Side-chain swaps in a nanobody against a DUF465 protein

The target was a DUF465 domain-containing protein from Hyphomonadaceae.

Target sequence: MDGTHFDFDETTRQLQARLDQLEAEHRLLDEQVTAQQMAGADMITLQRLKREKLRLKDEISRVRGLIRPDIIA

Starting nanobody, numbered sequentially along the chain: QVQLQESGGGLVQAGGSLRLSCAASGNTGIIFRMGWYRQAPGKEREFVAAIYRLGRTEYADSVKGRFTISRDNAKNTVYLQMNSLKPEDTAVYYCASNEGDYWGQGTQVTVSS

Here is the predicted structure of the unmutated complex.
Amino acid sequence: MDGTHFDFDETTRQLQARLDQLEAEHRLLDEQVTAQQMAGADMITLQRLKREKLRLKDEISRVRGLIRPDIIA
Amino acid sequence: QVQLQESGGGLVQAGGSLRLSCAASGNTGIIFRMGWYRQAPGKEREFVAAIYRLGRTEYADSVKGRFTISRDNAKNTVYLQMNSLKPEDTAVYYCASNEGDYWGQGTQVTVSS
Repeated sequence: MDGTHFDFDETTRQLQARLDQLEAEHRLLDEQVTAQQMAGADMITLQRLKREKLRLKDEISRVRGLIRPDIIA
Repeated sequence: QVQLQESGGGLVQAGGSLRLSCAASGNTGIIFRMGWYRQAPGKEREFVAAIYRLGRTEYADSVKGRFTISRDNAKNTVYLQMNSLKPEDTAVYYCASNEGDYWGQGTQVTVSS
């Protein structure tokens, strides 16, 4: 999936926008986990939400790694 | 659980437009992603589009630029606006929550030339 063009400035802007969205989604999902825990949700439901939260954290780490070499160029 | 009800399918001419709806009910507080999938007879079900709670979207390459997914959080409803329809878009379209945890019954879309 090569939706981005290889301009360093554009690539960095696109990656930063993606990172900002992922971090916002991670924060919202953390709130969902907390709300469902307080509501007494079953273990399978909580496990699904927590698994998605972990997947987001992994993707955030990956995107941050892609930004670091390009931030200064 | 979660129940999903699709609507809006039908017969449409090539080049035309159609809007699908998927209403979610039940324990919707567990939903973080809603998606559309489609399956033509004899083919594998394929991903079409998805939307996350904060509005991030994903699209299959075959529909980018022609289909738009959107949501109305107040109604727990997701929409798929399908423009510039082609005969290749003919399929049963299914709504799914999260990554396929719950599925609707499907709605038929037929695109005639």

Every structure, gain, loss and tie described here was computed rather than measured.

The first variant made the swap R53->P in the binder's CDR2. The arginine's contacts were unknown, since the starting design could not be placed reliably on the target. I'd call R53->P a winner by a wide margin for predicted binding, and it became the incumbent, the design to beat. Proline lay against target L28, and its ring may also have stiffened the loop in a useful shape.

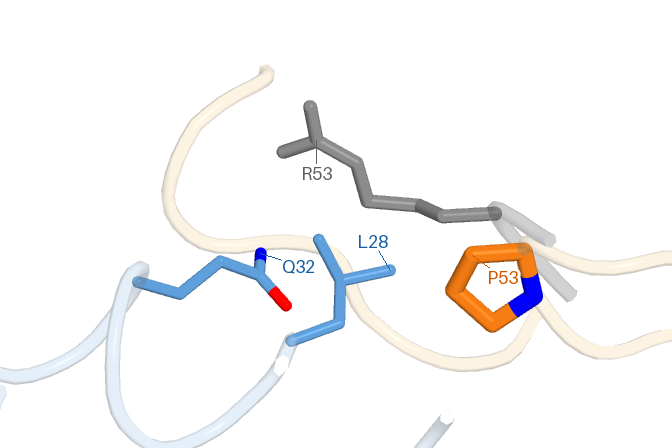
R53->P near target L28 and Q32, with the old side chain gray, the new one orange and target residues blue. Throughout, dashed lines are the polar contacts of just the one model drawn; some don't hold up in repeat predictions, and the text doesn't count them.

G29->S/Y52->K changed a CDR1 glycine whose backbone hydrogen-bonded to target Q32 and a CDR2 tyrosine that rested on target E25. In this variant, the binder's predicted hold was far weaker. No dependable complex emerged, and the loss could not be assigned to either swap alone.

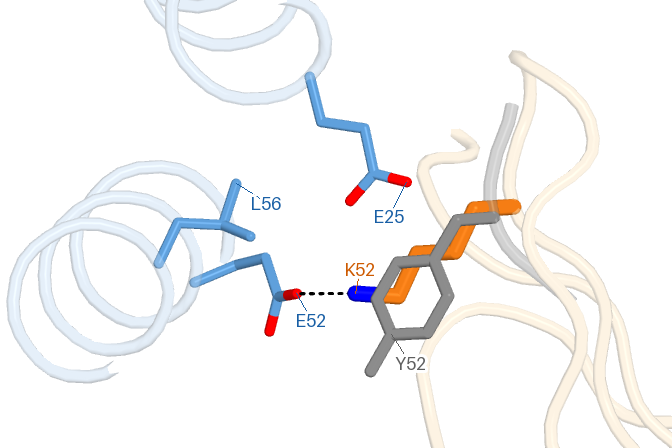
The Y52->K swap of the pair, with target E25, E52 and L56.

L54->R replaced a CDR2 leucine lying against target A24 and E25. The computed result was a large loss relative to the incumbent. The binder had no settled position, perhaps because this patch of helix suited a compact hydrophobic group better than a long, charged one.

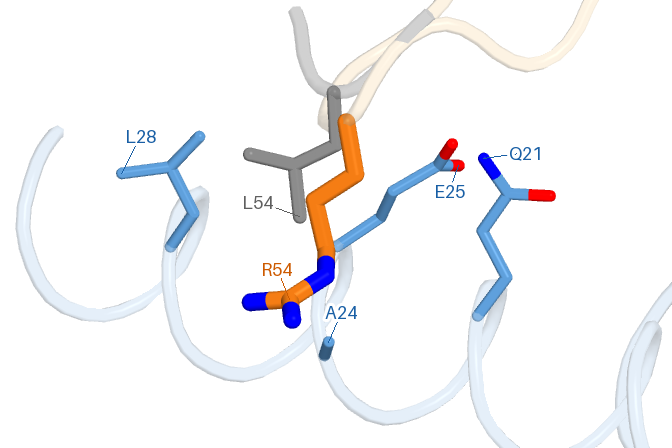
L54->R overlaid on the earlier pose, with target Q21, A24, E25 and L28.

E99->W, in CDR3, removed a glutamate that formed a salt bridge with target R55 and a backbone hydrogen bond with the like-charged target E52. The verdict on predicted binding was that it worsened. Tryptophan leaned on E52 but made neither bond. Binder F32 gained a contact, while I30, I31 and P53 each lost one, suggesting that the bulky ring shifted the interface.

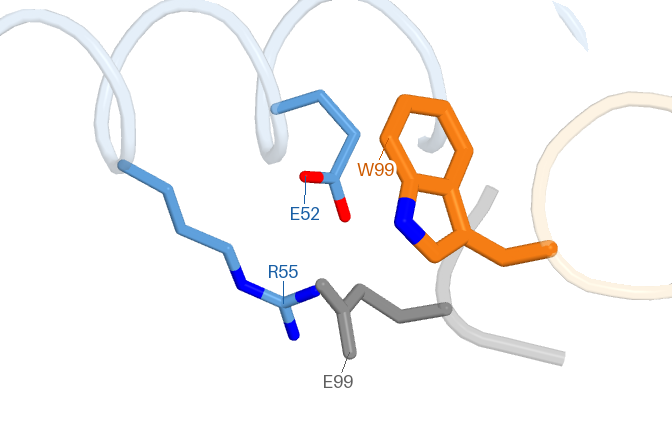
E99->W beside target E52 and R55.

R56->I changed a CDR2 arginine that touched target Q21 and L22 and paired with E25, but sat near the positive R18. Built from the incumbent, this variant was predicted to be the stronger binder, and the swap was kept. Isoleucine packed against Q21, L22 and E25, and new contacts appeared elsewhere with target L28, Q36 and L56. Nonpolar packing and relief from repulsion probably outweighed the lost salt bridge.

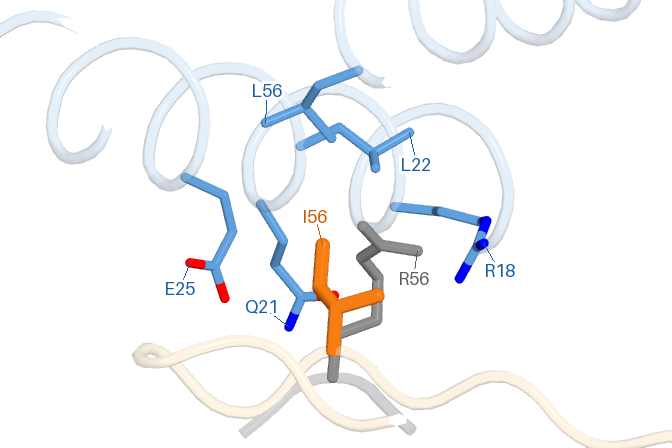
R56->I among target R18, Q21, L22 and E25.

F32->Y added a hydroxyl to a CDR1 ring nestled among target E25, L28, L29 and L56. I'd call it a heavy loser for predicted binding. No credible bound arrangement remained, plausibly because burying a hydroxyl among leucines cost both space and hydration.

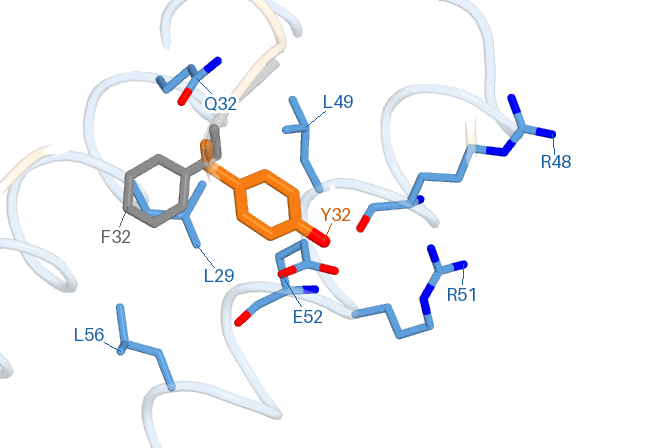
F32->Y overlaid on the earlier pose, near target L29, L49, E52 and L56.

Y52->V shortened the binder's tyrosine, which by then touched target E25 and L56 and hydrogen-bonded to R55. The modelled hold on the target was much weaker. The complex became uncertain, and valine was probably too short to reach those partners.

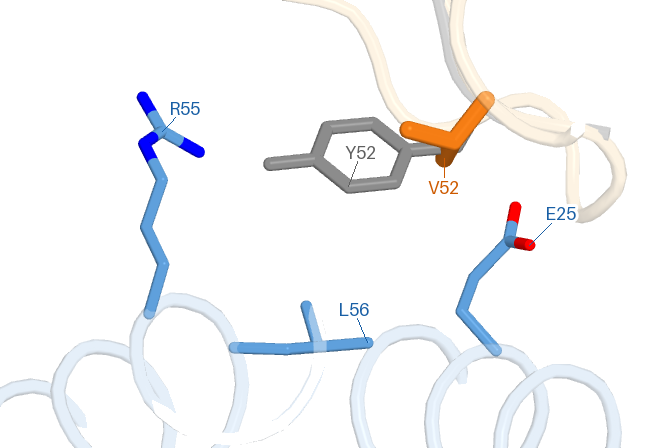
Y52->V overlaid on the earlier pose, with target E25, R55 and L56.

L54->I altered the binder leucine that covered target A24, E25 and L28 and bonded to E25 through its backbone. Predicted binding showed a loss relative to the incumbent. Isoleucine kept all the same contacts, so they did not explain the decline.

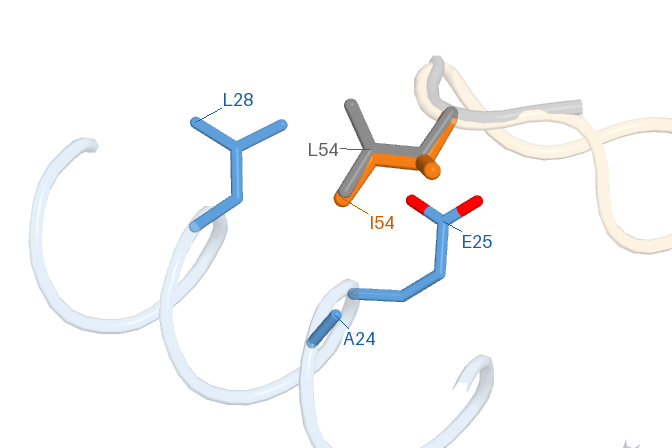
L54->I against target A24, E25 and L28.

G29->S was tried alone, at a binder glycine whose backbone now bonded to target Q32 and Q36. The computed binding verdict was steady, and the incumbent stayed. Serine kept both bonds and added another to Q36, while binder E99 lost its packing against target R55, possibly cancelling the benefit.

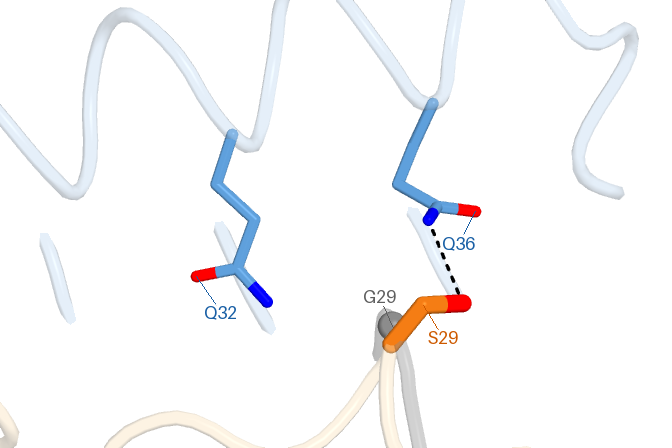
G29->S beside target Q32 and Q36.

R33->Y replaced a CDR1 arginine that lay close to the like-charged target R55. The resulting variant was predicted to be by far the weaker binder. It could not be positioned with confidence. Removing a repulsion might have been expected to help, and the contacts left the loss unexplained.

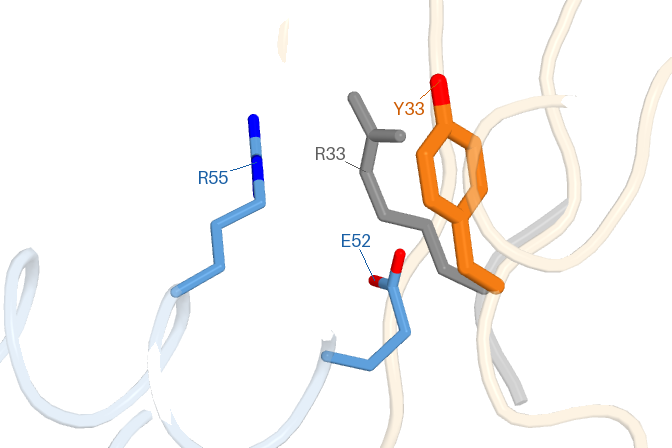
R33->Y overlaid on the earlier pose, with target E52 and R55.

F32->W enlarged the binder ring seated among target E25, L28, L29 and L56. I'd call this swap a loser for predicted binding, and by a long way. As with tyrosine, no reliable complex formed, suggesting that the site had little tolerance for a larger or more polar ring.

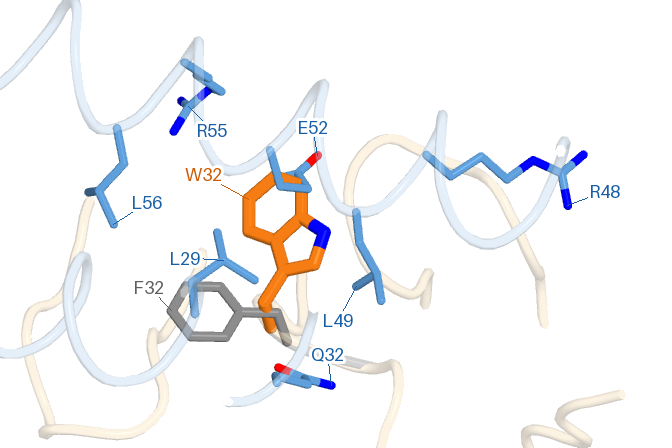
F32->W overlaid on the earlier pose, near target L29, L49, E52 and L56.

P53->R restored the binder's original arginine where proline had touched target L28. The predicted hold became far weaker. The binder again lacked a defined position, so I56 evidently could not stand in for the proline.

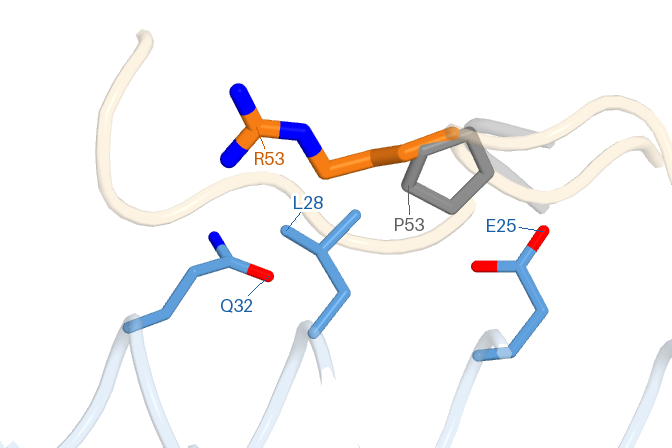
P53->R near target E25, L28 and Q32.

E99->R reversed the charge of the CDR3 residue that paired with target R55 and bonded through its backbone to E52. The computed result was a gain in binding, and this variant became the incumbent. Arginine formed a salt bridge with E52 and packed against both E52 and R55, despite the latter's like charge. Binder R33 no longer sat near R55, though binder E58 lost its bridge to R55 and F32 left target L28. Pairing with E52 seemed the more useful arrangement.

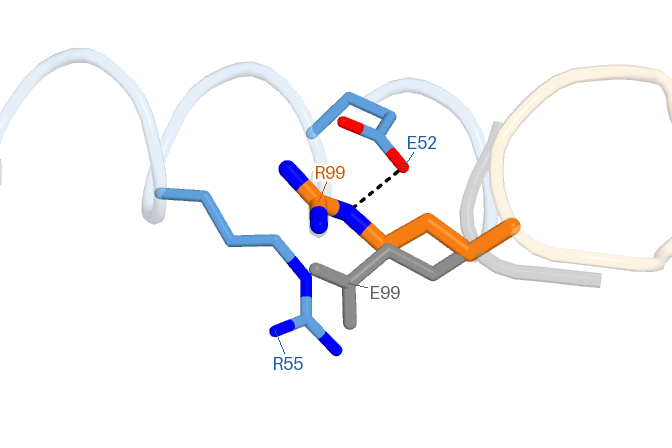
E99->R beside target E52 and R55.

P53->L put a larger hydrophobic residue in place of the binder proline on target L28. The verdict was that predicted binding worsened sharply. No trustworthy pose was found. With both leucine and arginine disfavored, proline's compact shape or backbone restraint probably mattered more than hydrophobicity alone.

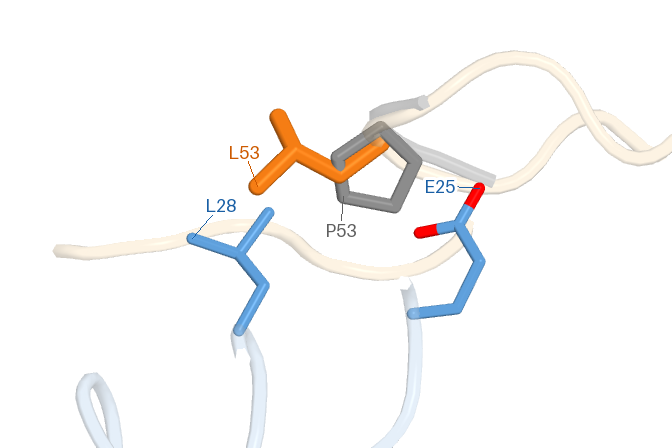
P53->L overlaid on the earlier pose, with target E25 and L28.

G29->S returned on the new incumbent, whose glycine still bonded to target Q32 and Q36. In the predictions it bound neither appreciably better nor worse, and it was not adopted. Serine kept the Q32 bond and traded the backbone bond to Q36 for a side-chain one, perhaps an even exchange. Binder F32 and N98 picked up contacts with target L28 and E52, respectively.

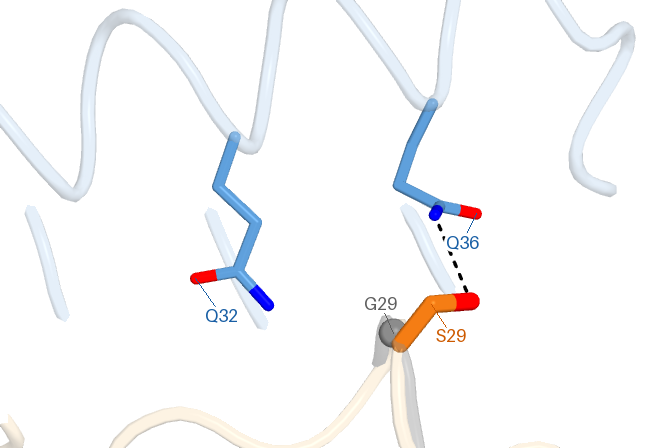
G29->S with target Q32 and Q36.

Y52->K was tried alone, replacing the binder tyrosine on target E25 and L56. The computed hold on the target was far weaker. There was no convincing complex, suggesting that a flexible lysine could not by itself replace the ring's packing.

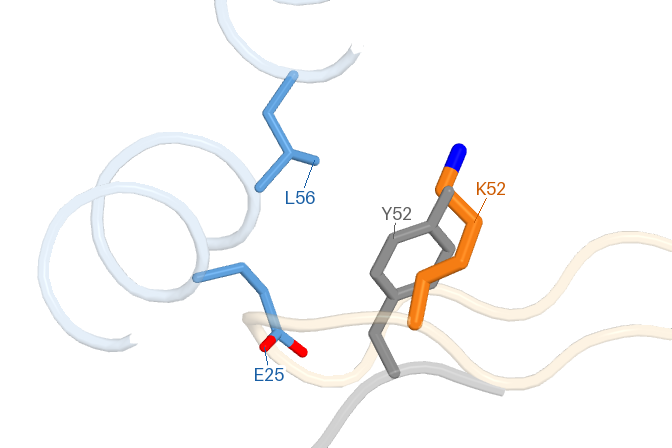
Y52->K overlaid on the earlier pose, with target E25 and L56.

G29->S/Y52->K again changed both the binder glycine bonded to target Q32 and Q36 and the tyrosine on target E25 and L56. The result was a predicted gain over the incumbent, and both swaps were carried forward. Serine bonded to Q32 and Q36, while lysine kept the tyrosine's packing partners and added a salt bridge to target E52. Binder F32 moved from target E25 and L56 to R48, L49 and E52, and binder R99 lost its packing on E52 but kept the salt bridge.

Neither swap had helped alone, and the same pair had fared badly before I56 and R99 were present. The benefit therefore appeared to depend on the combination, possibly because it let CDR1 settle differently as lysine reached its acidic partner.

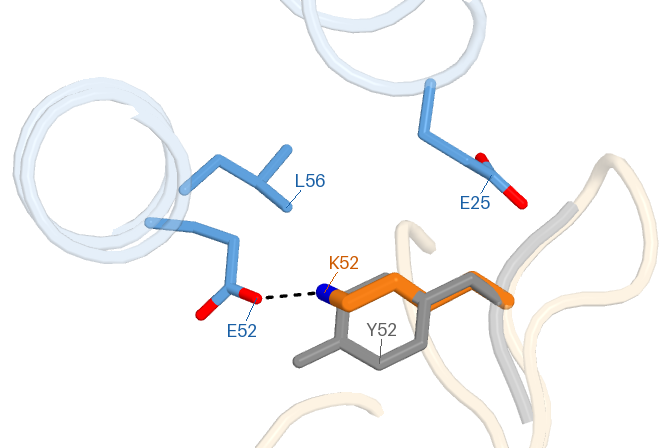
The Y52->K swap of the pair, among target E25, E52 and L56.

I30->Q placed a polar amide where a CDR1 isoleucine had rested on target T45. I'd call it a severe loser for predicted binding. The binder's placement became unreliable, which suggested that this nonpolar contact helped anchor the loop.

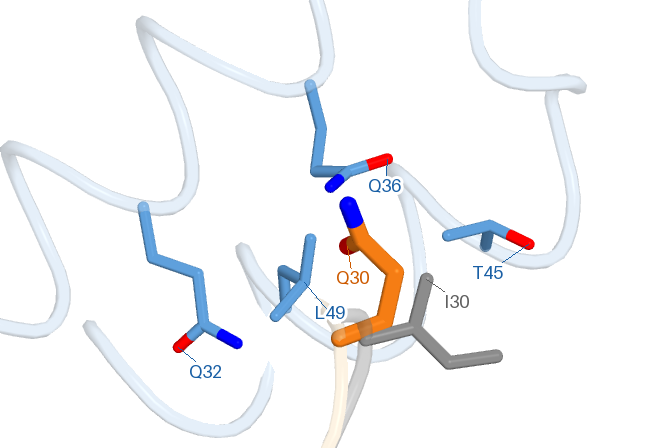
I30->Q overlaid on the earlier pose, with target Q32, Q36, T45 and L49.

The best design overall carried G29->S/Y52->K/R53->P/R56->I/E99->R. It had a confidently modelled interface and was predicted to bind far better than the start.

Final sequence: QVQLQESGGGLVQAGGSLRLSCAASGNTSIIFRMGWYRQAPGKEREFVAAIKPLGITEYADSVKGRFTISRDNAKNTVYLQMNSLKPEDTAVYYCASNRGDYWGQGTQVTVSS

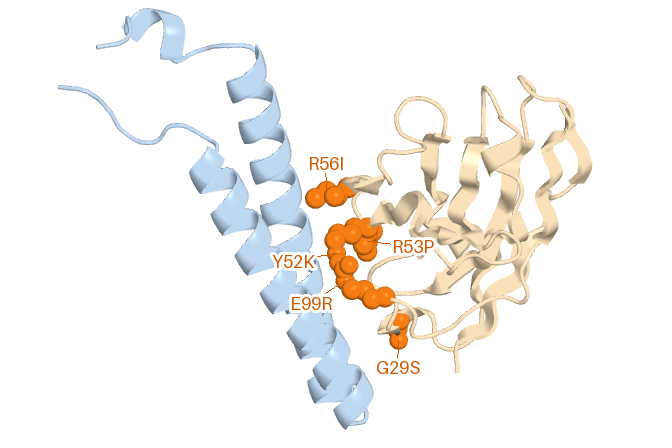
The final complex, with the target pale blue, the binder pale orange and side chains that differ from the start as orange spheres.

Against this target's helices, the predictions favored closely fitted nonpolar side chains flanked by polar links. In CDR2, that meant proline at 53 on target L28, leucine at 54 across A24, E25 and L28, and isoleucine at 56 on Q21, L22 and E25, with the backbone at 54 and 55 bonding to E25. In CDR1, it meant isoleucine at 30 on target T45, phenylalanine at 32 among L29, R48, L49 and E52, and hydrogen bonds from the loop to Q32 and Q36. Binder K52 and R99 supplied positive charge for target E52, while binder D101 paired with target R48.

Lysine at binder position 52 was favored only alongside S29 in a design already carrying I56 and R99; otherwise tyrosine was preferred. The predictions argued against larger rings at 32, glutamine at 30, tyrosine at 33, valine at 52, arginine or leucine at 53, arginine or even isoleucine at 54, and tryptophan at 99.